# Reading mutations at a minibinder interface

The target is a toxin co-regulated pilus biosynthesis Q family protein from Burkholderiaceae; the sequence shown may be one domain of it.

Target sequence: MTAVSAASEPGFALQAGQSLQAQLQSWATDAGWTVVWTSPDDWVVPGGQRYAGPFADAARQVIEALALDGADIRADLYMGNRTLVVHVAGEDE

Starting binder, 65 residues: RKFNRYRFYYRKNPGKGKAGLLKKSKKLSAARKALLRLIKAEDEFEDEDEFNEAMNEIIKLIKKE

Backbone model:
């Protein structure tokens, strides 16, 4: 007996040596999300890693890891609009 | 969480944030600044649909950039 199984997204791979902004945008496009980048900074990831999806979980994991490593990065995930907004922590200017 | 939002927690680590940093000289467009103002004013909305609609309108402008 052969069951039809729909494989959804297997997760998201972060590539070493590439821009975080570019990679999150690529993931978002594949997943039907919008990324709005408002930070004046970007980051190059030093090592590749895979993150389990869906997009919201993968993006959260990546950004949290950078923030724990000391990057000045914050993000808001809006599930109702499928939008990720990336900004700096404590920016008021 | 308001309006189905998850905000990432940040632990302050002021001596260590430079690994892989790409400092860019960029100016935010007026539309992107408007989005940030909308986000700061989220608590002024009582209806999630009104907030989502306002955000979608600004996102349309950002996508035309």
């Amino acid at each position: 007996m052969t069951a039809v199984s729909a494989a959804s997204e297997p997760g998201f791979a972060l590539q070493a040596g590439q821009s975080l902004q570019a990679q999150l945008q690529s993931w978002a496009t594949d997943a039907g999300w919008t990324v709005v980048w408002t930070s004046p900074d970007d980051w190059v990831v030093p090592g590749g890693q895979r993150y389990a999806g869906p997009f919201a979980d993968a993006a959260r994991q990546v950004i949290e890891a950078l923030a724990l490593d000391g990057a000045d990065i914050r993000a808001d995930l809006y599930m109702g609009n499928r939008t990720l907004v990336v900004h700096v922590a404590g920016e008021d200017e | 969480r308001k309006f189905n939002r998850y905000r990432f927690y940040y632990r302050k680590n002021p001596g260590k944030g430079k690994a892989g940093l790409l400092k860019k000289s960029k100016k935010l467009s007026a539309a992107r600044k408007a989005l940030l103002r909308l986000i700061k004013a989220e608590d002024e909305f009582e209806d999630e649909d009104e907030f989502n609609e306002a955000m979608n309108e600004i996102i349309k402008l950002i996508k035309k950039e």

Nothing here was measured in a binding experiment: the structures and the effects of the mutations alike are the output of a structure prediction model.

## Where the first strand meets its loop

Assess whether tyrosine 6 to valine together with phenylalanine 8 to valine damages binding to the target. It doesn't; predicted binding stays about the same, and the parent, here the starting design, is kept. Tyr6 is in the binder's first strand and Phe8 in the loop just after it. Val6 keeps the backbone hydrogen bond to the target's Leu77 and now rests against that residue. Val8 keeps its backbone bond to the target's Ala75 and its contacts with Arg60 and Ile63, but no longer covers Ala75 and Leu77. A plausible reading is that these small gains and losses cancel.

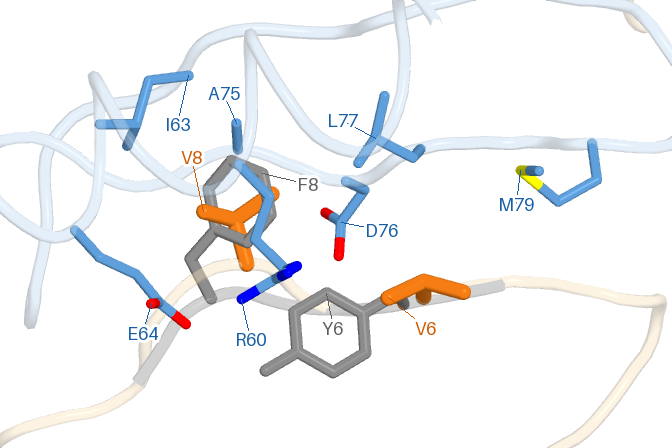
Tyrosine 6 to valine and phenylalanine 8 to valine, with target residues Arg60, Ile63, Glu64, Ala75, Asp76, Leu77 and Met79; the old side chains are gray, the new ones orange and the target's residues blue. In every panel, a dashed line is a polar contact in that particular model; some don't hold up in repeat predictions, and the text doesn't count them.

Is binding to the target worse or better with phenylalanine 8 to lysine and lysine 16 to alanine? Neither; it is predicted to be about the same, and the parent stays. Phe8 lies against the target's Arg60, Ile63, Ala75 and Leu77. Lys8 keeps only Arg60 from that set and forms a salt bridge with the target's Glu64. The new charge pair may make up for the lost greasy contact. Position 16, in a loop, only grazes the target before and after. The binder's Arg5 also loses its salt bridge to the target's Asp76.

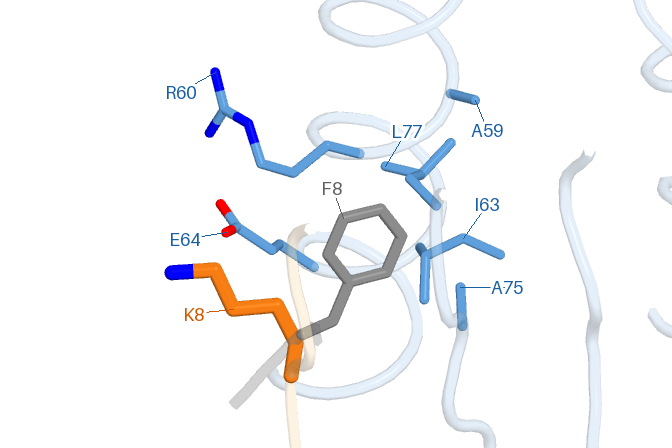
Phenylalanine 8 to lysine, with target residues Ala59, Arg60, Ile63, Glu64, Ala75 and Leu77.

Do phenylalanine 8 to isoleucine and lysine 24 to serine reduce the binder's affinity for the target? No, they are predicted to raise it, and this variant becomes the new parent. Ile8 keeps the backbone bond to the target's Ala75 and sits against Arg60, Ile63, Glu64 and Ala75. Ser24, in the loop after the binder's second strand, keeps the backbone bond to the target's Pro40 and touches Pro40 instead of Asp42. A compact greasy side chain seems to suit the patch around Ile63, though the two mutations came together and neither can be credited alone.

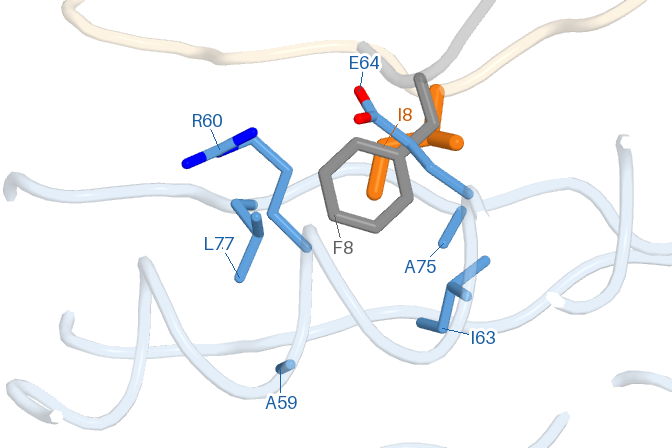
Phenylalanine 8 to isoleucine, with target residues Ala59, Arg60, Ile63, Glu64, Ala75 and Leu77.

## The chain's start, the loops and the first helix

Assess whether asparagine 4 to glycine with lysine 26 to arginine damages binding to the target. It does; predicted binding is worse, and the parent stays. Asn4 sits in the loop before the first strand, where it makes a backbone hydrogen bond to the target's Met79 and lies against it. Gly4 keeps the bond but, having no side chain, loses the packing, which may be part of the cost. Lys26, in the loop before the first helix, has no steady contact in this parent; Arg26 gains a hydrogen bond to the target's Gln21. The two effects can't be separated.

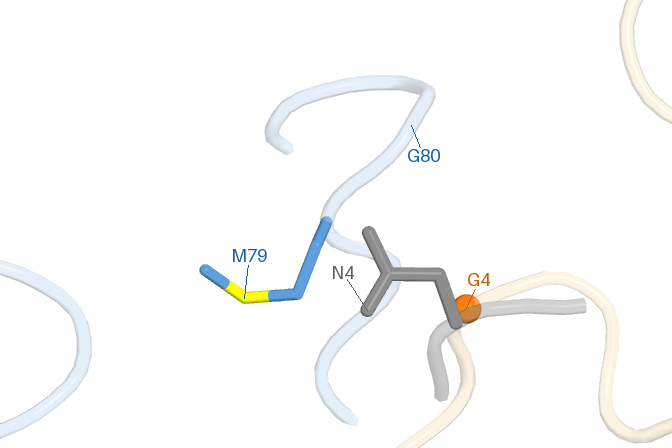
Asparagine 4 to glycine, with target residues Met79 and Gly80.

Is binding to the target worse or better with tyrosine 9 to proline and arginine 32 to glutamate? Better, by prediction, and this variant is the new parent. Tyr9, in the loop after the first strand, leans on the target's Arg74; Pro9 moves to Glu64. Nearby, the binder's Ile8 now reaches Leu77, and its Arg11 bonds to the backbone of Leu68. Arg32, in the first helix, gives up a hydrogen bond to the backbone of the target's Trp37, and Glu32 merely brushes Val36. Proline's stiffness may help settle the loop, but the contacts don't show what Glu32 contributes.

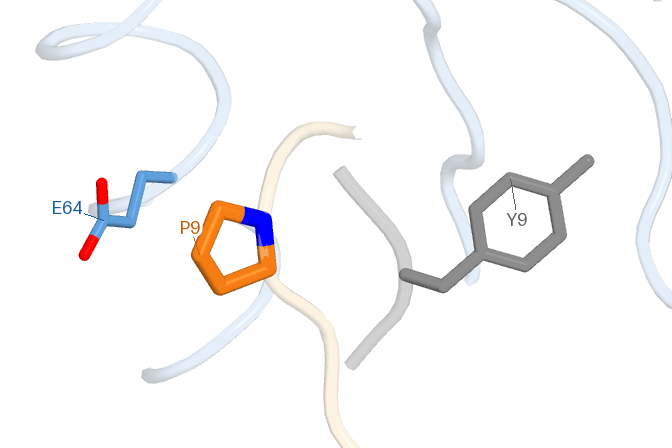
Tyrosine 9 to proline, with the old binder laid onto the new pose and target residue Glu64 drawn.

## The two strands

Does lysine 23 to leucine reduce the binder's affinity for the target? Yes, it is predicted to reduce it greatly, so the parent stays. Lys23 is in the binder's second strand, where it forms a salt bridge with the target's Asp41. Leu23 only skims Asp41 and Asp42. The likely reason is charge: leucine has none to offer an acidic patch.

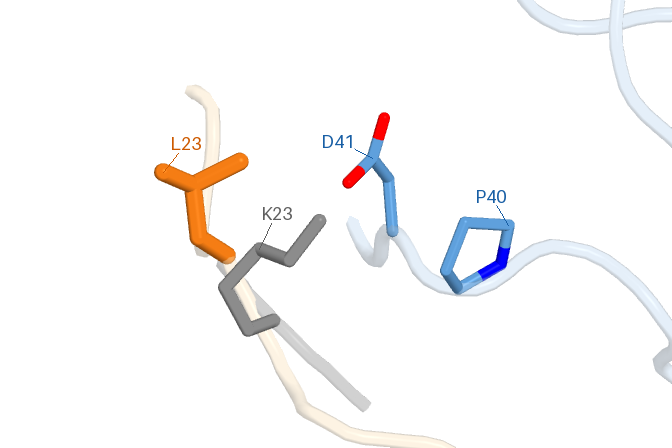
Lysine 23 to leucine, with target residues Pro40 and Asp41.

Assess whether arginine 5 to histidine damages binding to the target. It doesn't; predicted binding improves, and this variant becomes the new parent. Position 5 is in the binder's first strand. In the parent, Arg5 lies against the target's Asp76 and Tyr78 without a salt bridge. His5 keeps both contacts and adds a hydrogen bond to Asp76. That polar match may explain the gain. Elsewhere, the binder's Arg7 picks up a salt bridge to the target's Glu93, and its Asn52 settles against Asn81, while its Met55 loses Thr83.

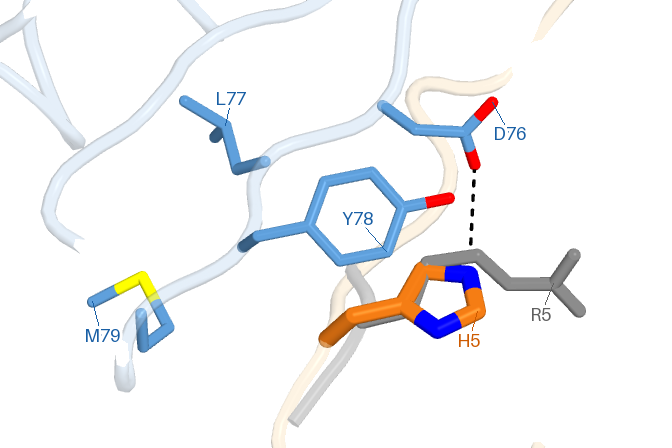
Arginine 5 to histidine, with target residues Asp76, Leu77, Tyr78 and Met79.

Is binding to the target worse or better with lysine 23 to alanine? Far worse, by prediction; the parent stays. Lys23 lies against the target's Asp41 and pairs with its charge. Ala23 is too short to do either, and just grazes Pro40 and Asp41. As with leucine here, the missing positive charge is the simplest explanation.

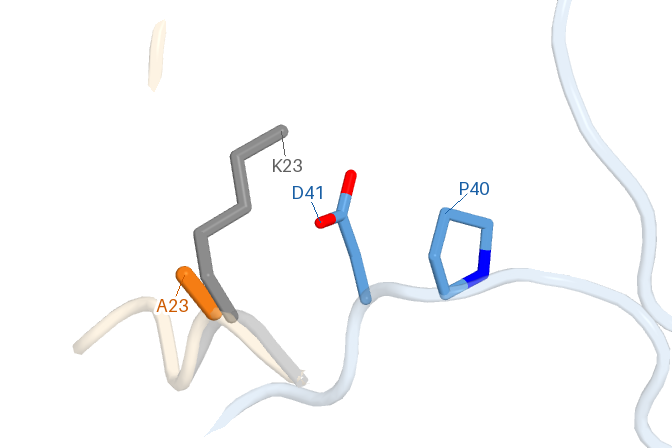
Lysine 23 to alanine, with target residues Pro40 and Asp41.

## Tyrosine 6 and the loop beyond it

Does tyrosine 6 to isoleucine reduce the binder's affinity for the target? Yes, the predicted loss is large, and the parent stays. In this parent, Tyr6 rests against the target's Arg60 and Leu77 and holds a backbone hydrogen bond to Leu77. Ile6 keeps the bond and Leu77, and touches Met79, but leaves Arg60. The smaller, non-aromatic side chain may cover this spot less well. The binder's Asn4 also loses its contacts with Met79, and His5 its hydrogen bond to Asp76.

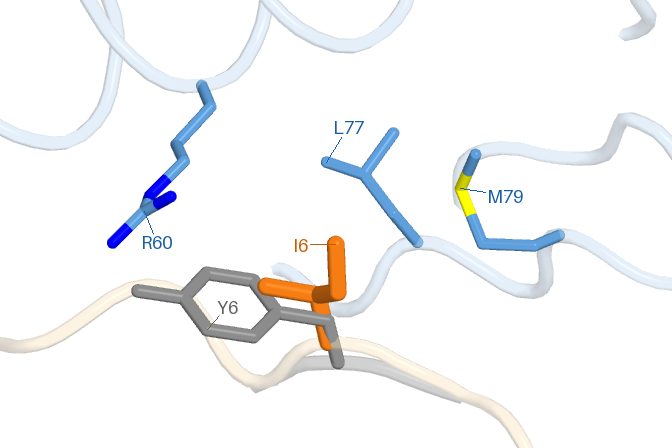
Tyrosine 6 to isoleucine, with target residues Arg60, Leu77 and Met79.

Assess whether tyrosine 6 to isoleucine with asparagine 52 to tyrosine damages binding to the target. It does; predicted binding falls sharply, and the parent stays. Ile6 now retains only the backbone bond to the target's Leu77. Asn52, in the binder's second helix, touches the target's Asn81 and bonds to it through its backbone; Tyr52 loses that bond but spreads over Tyr78, Gly80 and Asn81. The added aromatic contact doesn't offset the rest. Since Ile6 alone is also far worse, it probably accounts for much of the loss.

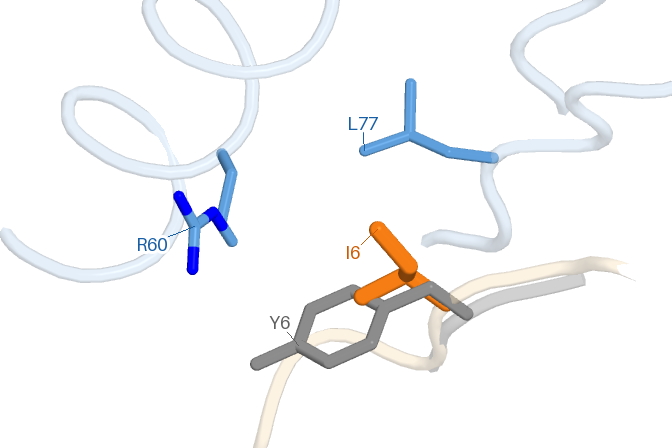
Tyrosine 6 to isoleucine, from the variant that also changes position 52, with target residues Arg60 and Leu77.

Is binding to the target worse or better with tyrosine 6 to phenylalanine and arginine 11 to serine? Far worse, by prediction, and the parent stays. Phe6 keeps the backbone bond to the target's Leu77 but trades its packing on Arg60 and Leu77 for Met79. Arg11, in the loop after the first strand, hydrogen-bonds to the backbone of the target's Leu68 and Asp69 and lies against Leu68 and Gly70. Ser11 scarcely meets the target, probably because it is so much shorter. The pair doesn't reveal how much either mutation costs.

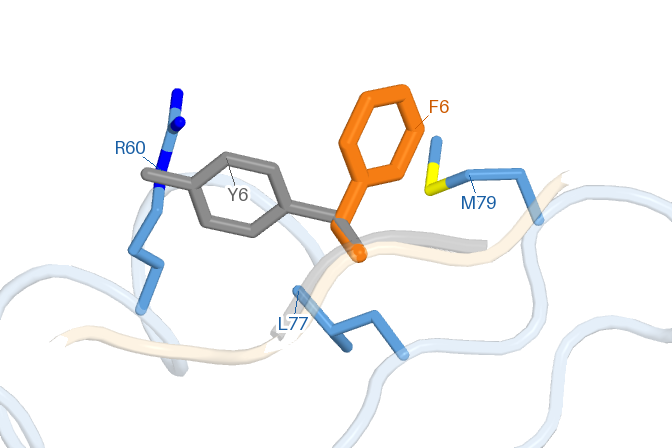
Tyrosine 6 to phenylalanine, with target residues Arg60, Leu77 and Met79.

Does arginine 11 to tyrosine reduce the binder's affinity for the target? Yes, and the predicted drop is large; the parent stays. Tyr11 sits against the target's Ala67 and Leu68, so it still has contact, but both of arginine's hydrogen bonds to the target's backbone are gone. Those polar links seem to matter more here than an aromatic surface.

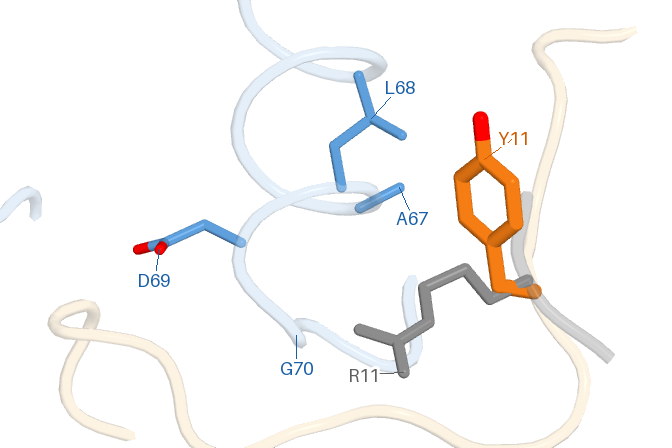
Arginine 11 to tyrosine, with target residues Ala67, Leu68, Asp69 and Gly70.

## From the long loop into the strands

Assess whether lysine 18 to leucine with glycine 20 to phenylalanine damages binding to the target. It does; the predicted loss is large, and the parent stays. Lys18, in the loop before the second strand, lies against the target's Pro46 and bonds through its backbone to Asp69. Leu18 keeps Pro46 but not that bond. Gly20, at the start of the strand, holds a backbone bond to the target's Val44, and so does Phe20. The binder's Arg11 loses its backbone bonds too. The bulk of Phe20 may disturb the fit, but the variant doesn't isolate it.

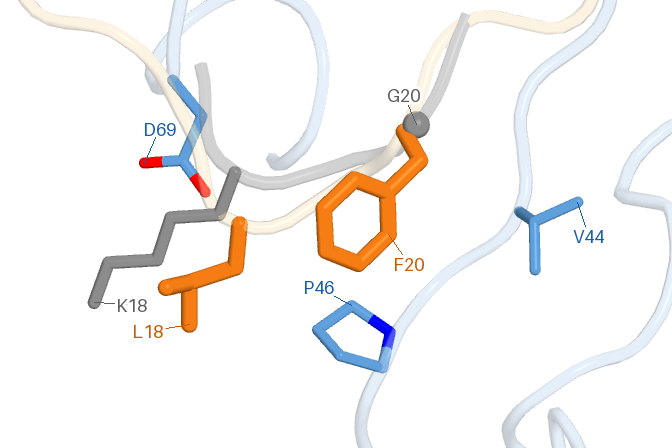
Lysine 18 to leucine and glycine 20 to phenylalanine, with target residues Val44, Pro46 and Asp69.

Is binding to the target worse or better with histidine 5 to tyrosine and tyrosine 6 to leucine? Far worse, by prediction; the parent stays. Tyr5 leaves the target's Asp76 and Tyr78 for Met79, giving up histidine's hydrogen bond to Asp76. Leu6 keeps every listed contact of Tyr6, with Arg60 and Leu77. The visible damage is therefore mostly at position 5 and around it, where the binder's Arg7 loses its salt bridge to Glu93. Still, the two mutations aren't tested apart.

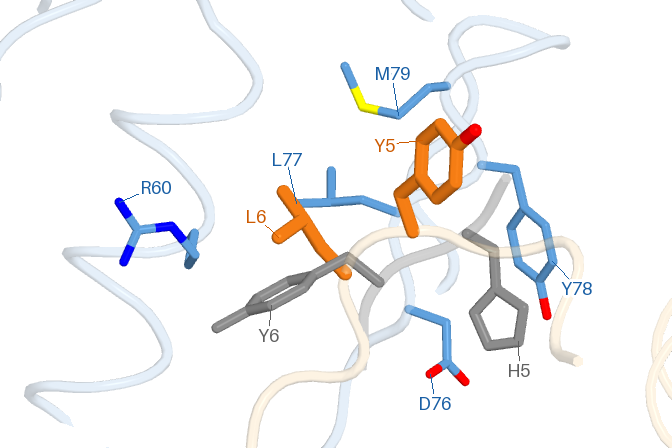
Histidine 5 to tyrosine and tyrosine 6 to leucine, with target residues Arg60, Asp76, Leu77, Tyr78 and Met79.

Does arginine 11 to glutamate reduce the binder's affinity for the target? Yes, by a large predicted margin, and the parent stays. Glu11 loses the hydrogen bonds to the backbone of Leu68 and Asp69 and only glances off the target's Ala67 and Arg74. Swapping a long positive side chain for a shorter negative one likely removes what this spot uses.

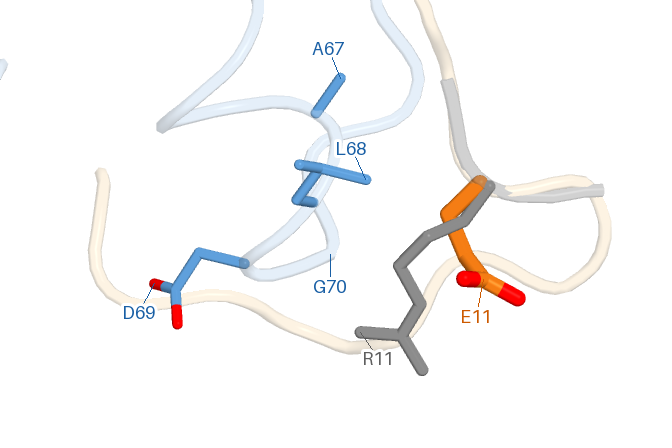
Arginine 11 to glutamate, with target residues Ala67, Leu68, Asp69 and Gly70.

## The loops either side of the second strand

Assess whether lysine 26 to threonine damages binding to the target. It does; predicted binding is worse, and the parent stays. In this parent, Lys26 hydrogen-bonds to the backbone of the target's Trp37 and lies along Thr38, Ser39 and Pro40. Thr26 swaps all of this for one hydrogen bond to Gln21. Its shorter side chain probably can't cover the same stretch.

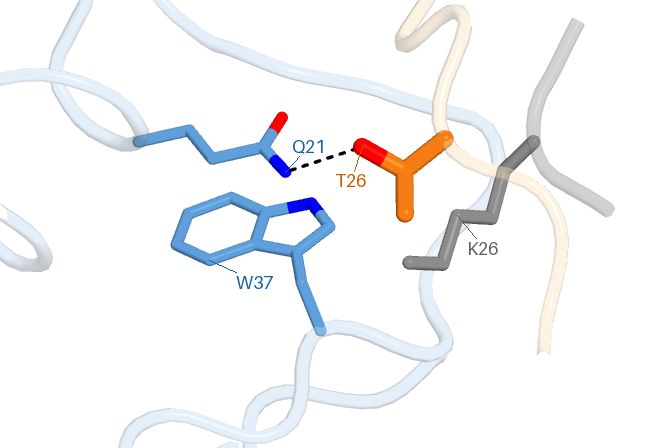
Lysine 26 to threonine, with the old binder laid onto the new pose and target residues Gln21 and Trp37 drawn.

Is binding to the target worse or better with alanine 19 to aspartate and lysine 26 to phenylalanine? Far worse, by prediction, and the parent stays. Ala19, just before the second strand, nestles against the target's Trp43; Asp19 hardly meets it. Phe26 still covers Thr38, Ser39 and Pro40 but loses the hydrogen bond to Trp37's backbone. A charge facing a tryptophan and a lost polar link could both contribute, in unknown shares.

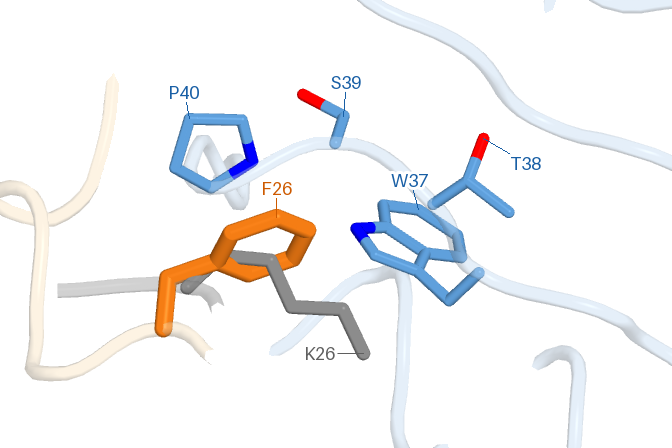
Lysine 26 to phenylalanine, with target residues Trp37, Thr38, Ser39 and Pro40.

## Position 8 and the loop after it

Do isoleucine 8 to glutamine and proline 14 to alanine reduce the binder's affinity for the target? Yes, the predicted reduction is large, and the parent stays. Ile8 sits against the target's Arg60, Ile63, Glu64, Ala75 and Leu77. Gln8 keeps the backbone bond to Ala75 and adds one from its side chain, yet loses all that packing. Pro14, farther along the loop, touches the target's Asp72, and Ala14 slips off it. Losing the greasy contact is a likely part of the cost, but the pair leaves the shares open.

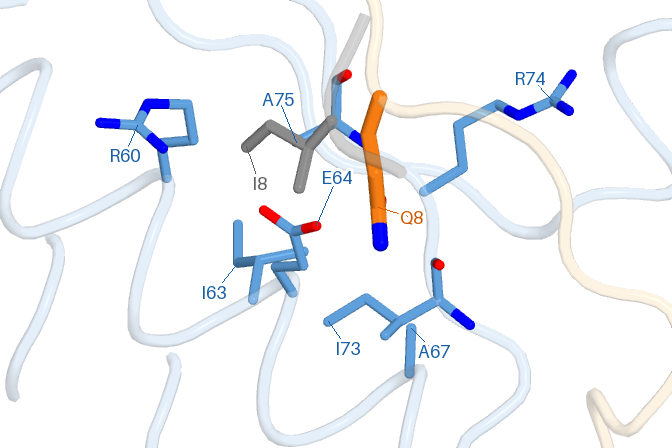
Isoleucine 8 to glutamine, with target residues Arg60, Ile63, Glu64, Ala67, Ile73, Arg74 and Ala75.

## The resulting design

The best design is the parent that arises with histidine 5. It carries five mutations from the start: arginine 5 to histidine, phenylalanine 8 to isoleucine, tyrosine 9 to proline, lysine 24 to serine and arginine 32 to glutamate. It is predicted to bind far better than the starting design.

Final binder: RKFNHYRIPYRKNPGKGKAGLLKSSKKLSAAEKALLRLIKAEDEFEDEDEFNEAMNEIIKLIKKE

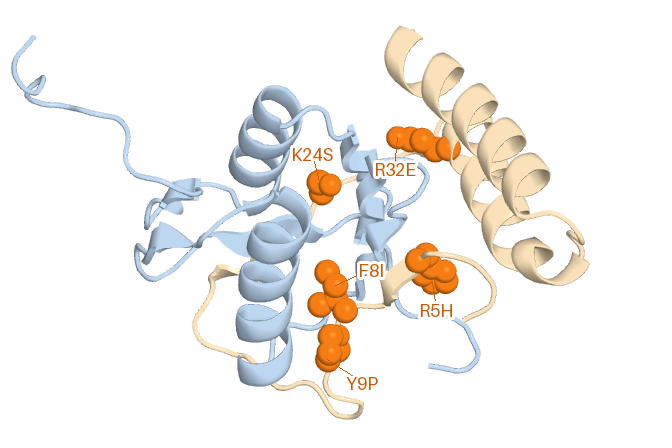
The whole final complex, with the target pale blue, the binder pale orange and the side chains that differ from the start shown as orange spheres.

## What this target wants from a binder

The clearest predicted preference is for a positive, long side chain at binder position 23, facing the target's Asp41: leucine and alanine, each tried alone, are both far worse. Position 11 favors arginine, which reaches the backbone of Leu68 and Asp69; tyrosine and glutamate fail alone, and serine fails alongside another mutation.

Position 5 favors histidine over arginine beside Asp76. Position 6 favors tyrosine in the later parent, where isoleucine alone is costly, although valine was tolerated early on in a pair. Position 8 seems to favor isoleucine against Arg60, Ile63 and Leu77, but its evidence comes only from pairs, and lysine there once matched phenylalanine. Position 26 favors lysine along Trp37 to Pro40, with threonine the only replacement tested alone.

The predictions advise against removing charge opposite Asp41, or trading Arg11's hydrogen bonds for mere contact. More tentatively, they caution against a negative charge by Trp43, bulk at Gly20 and the loss of Asn4's side chain by Met79. Keeping a backbone bond is not enough: many weaker variants do so while losing the side chain contacts around it.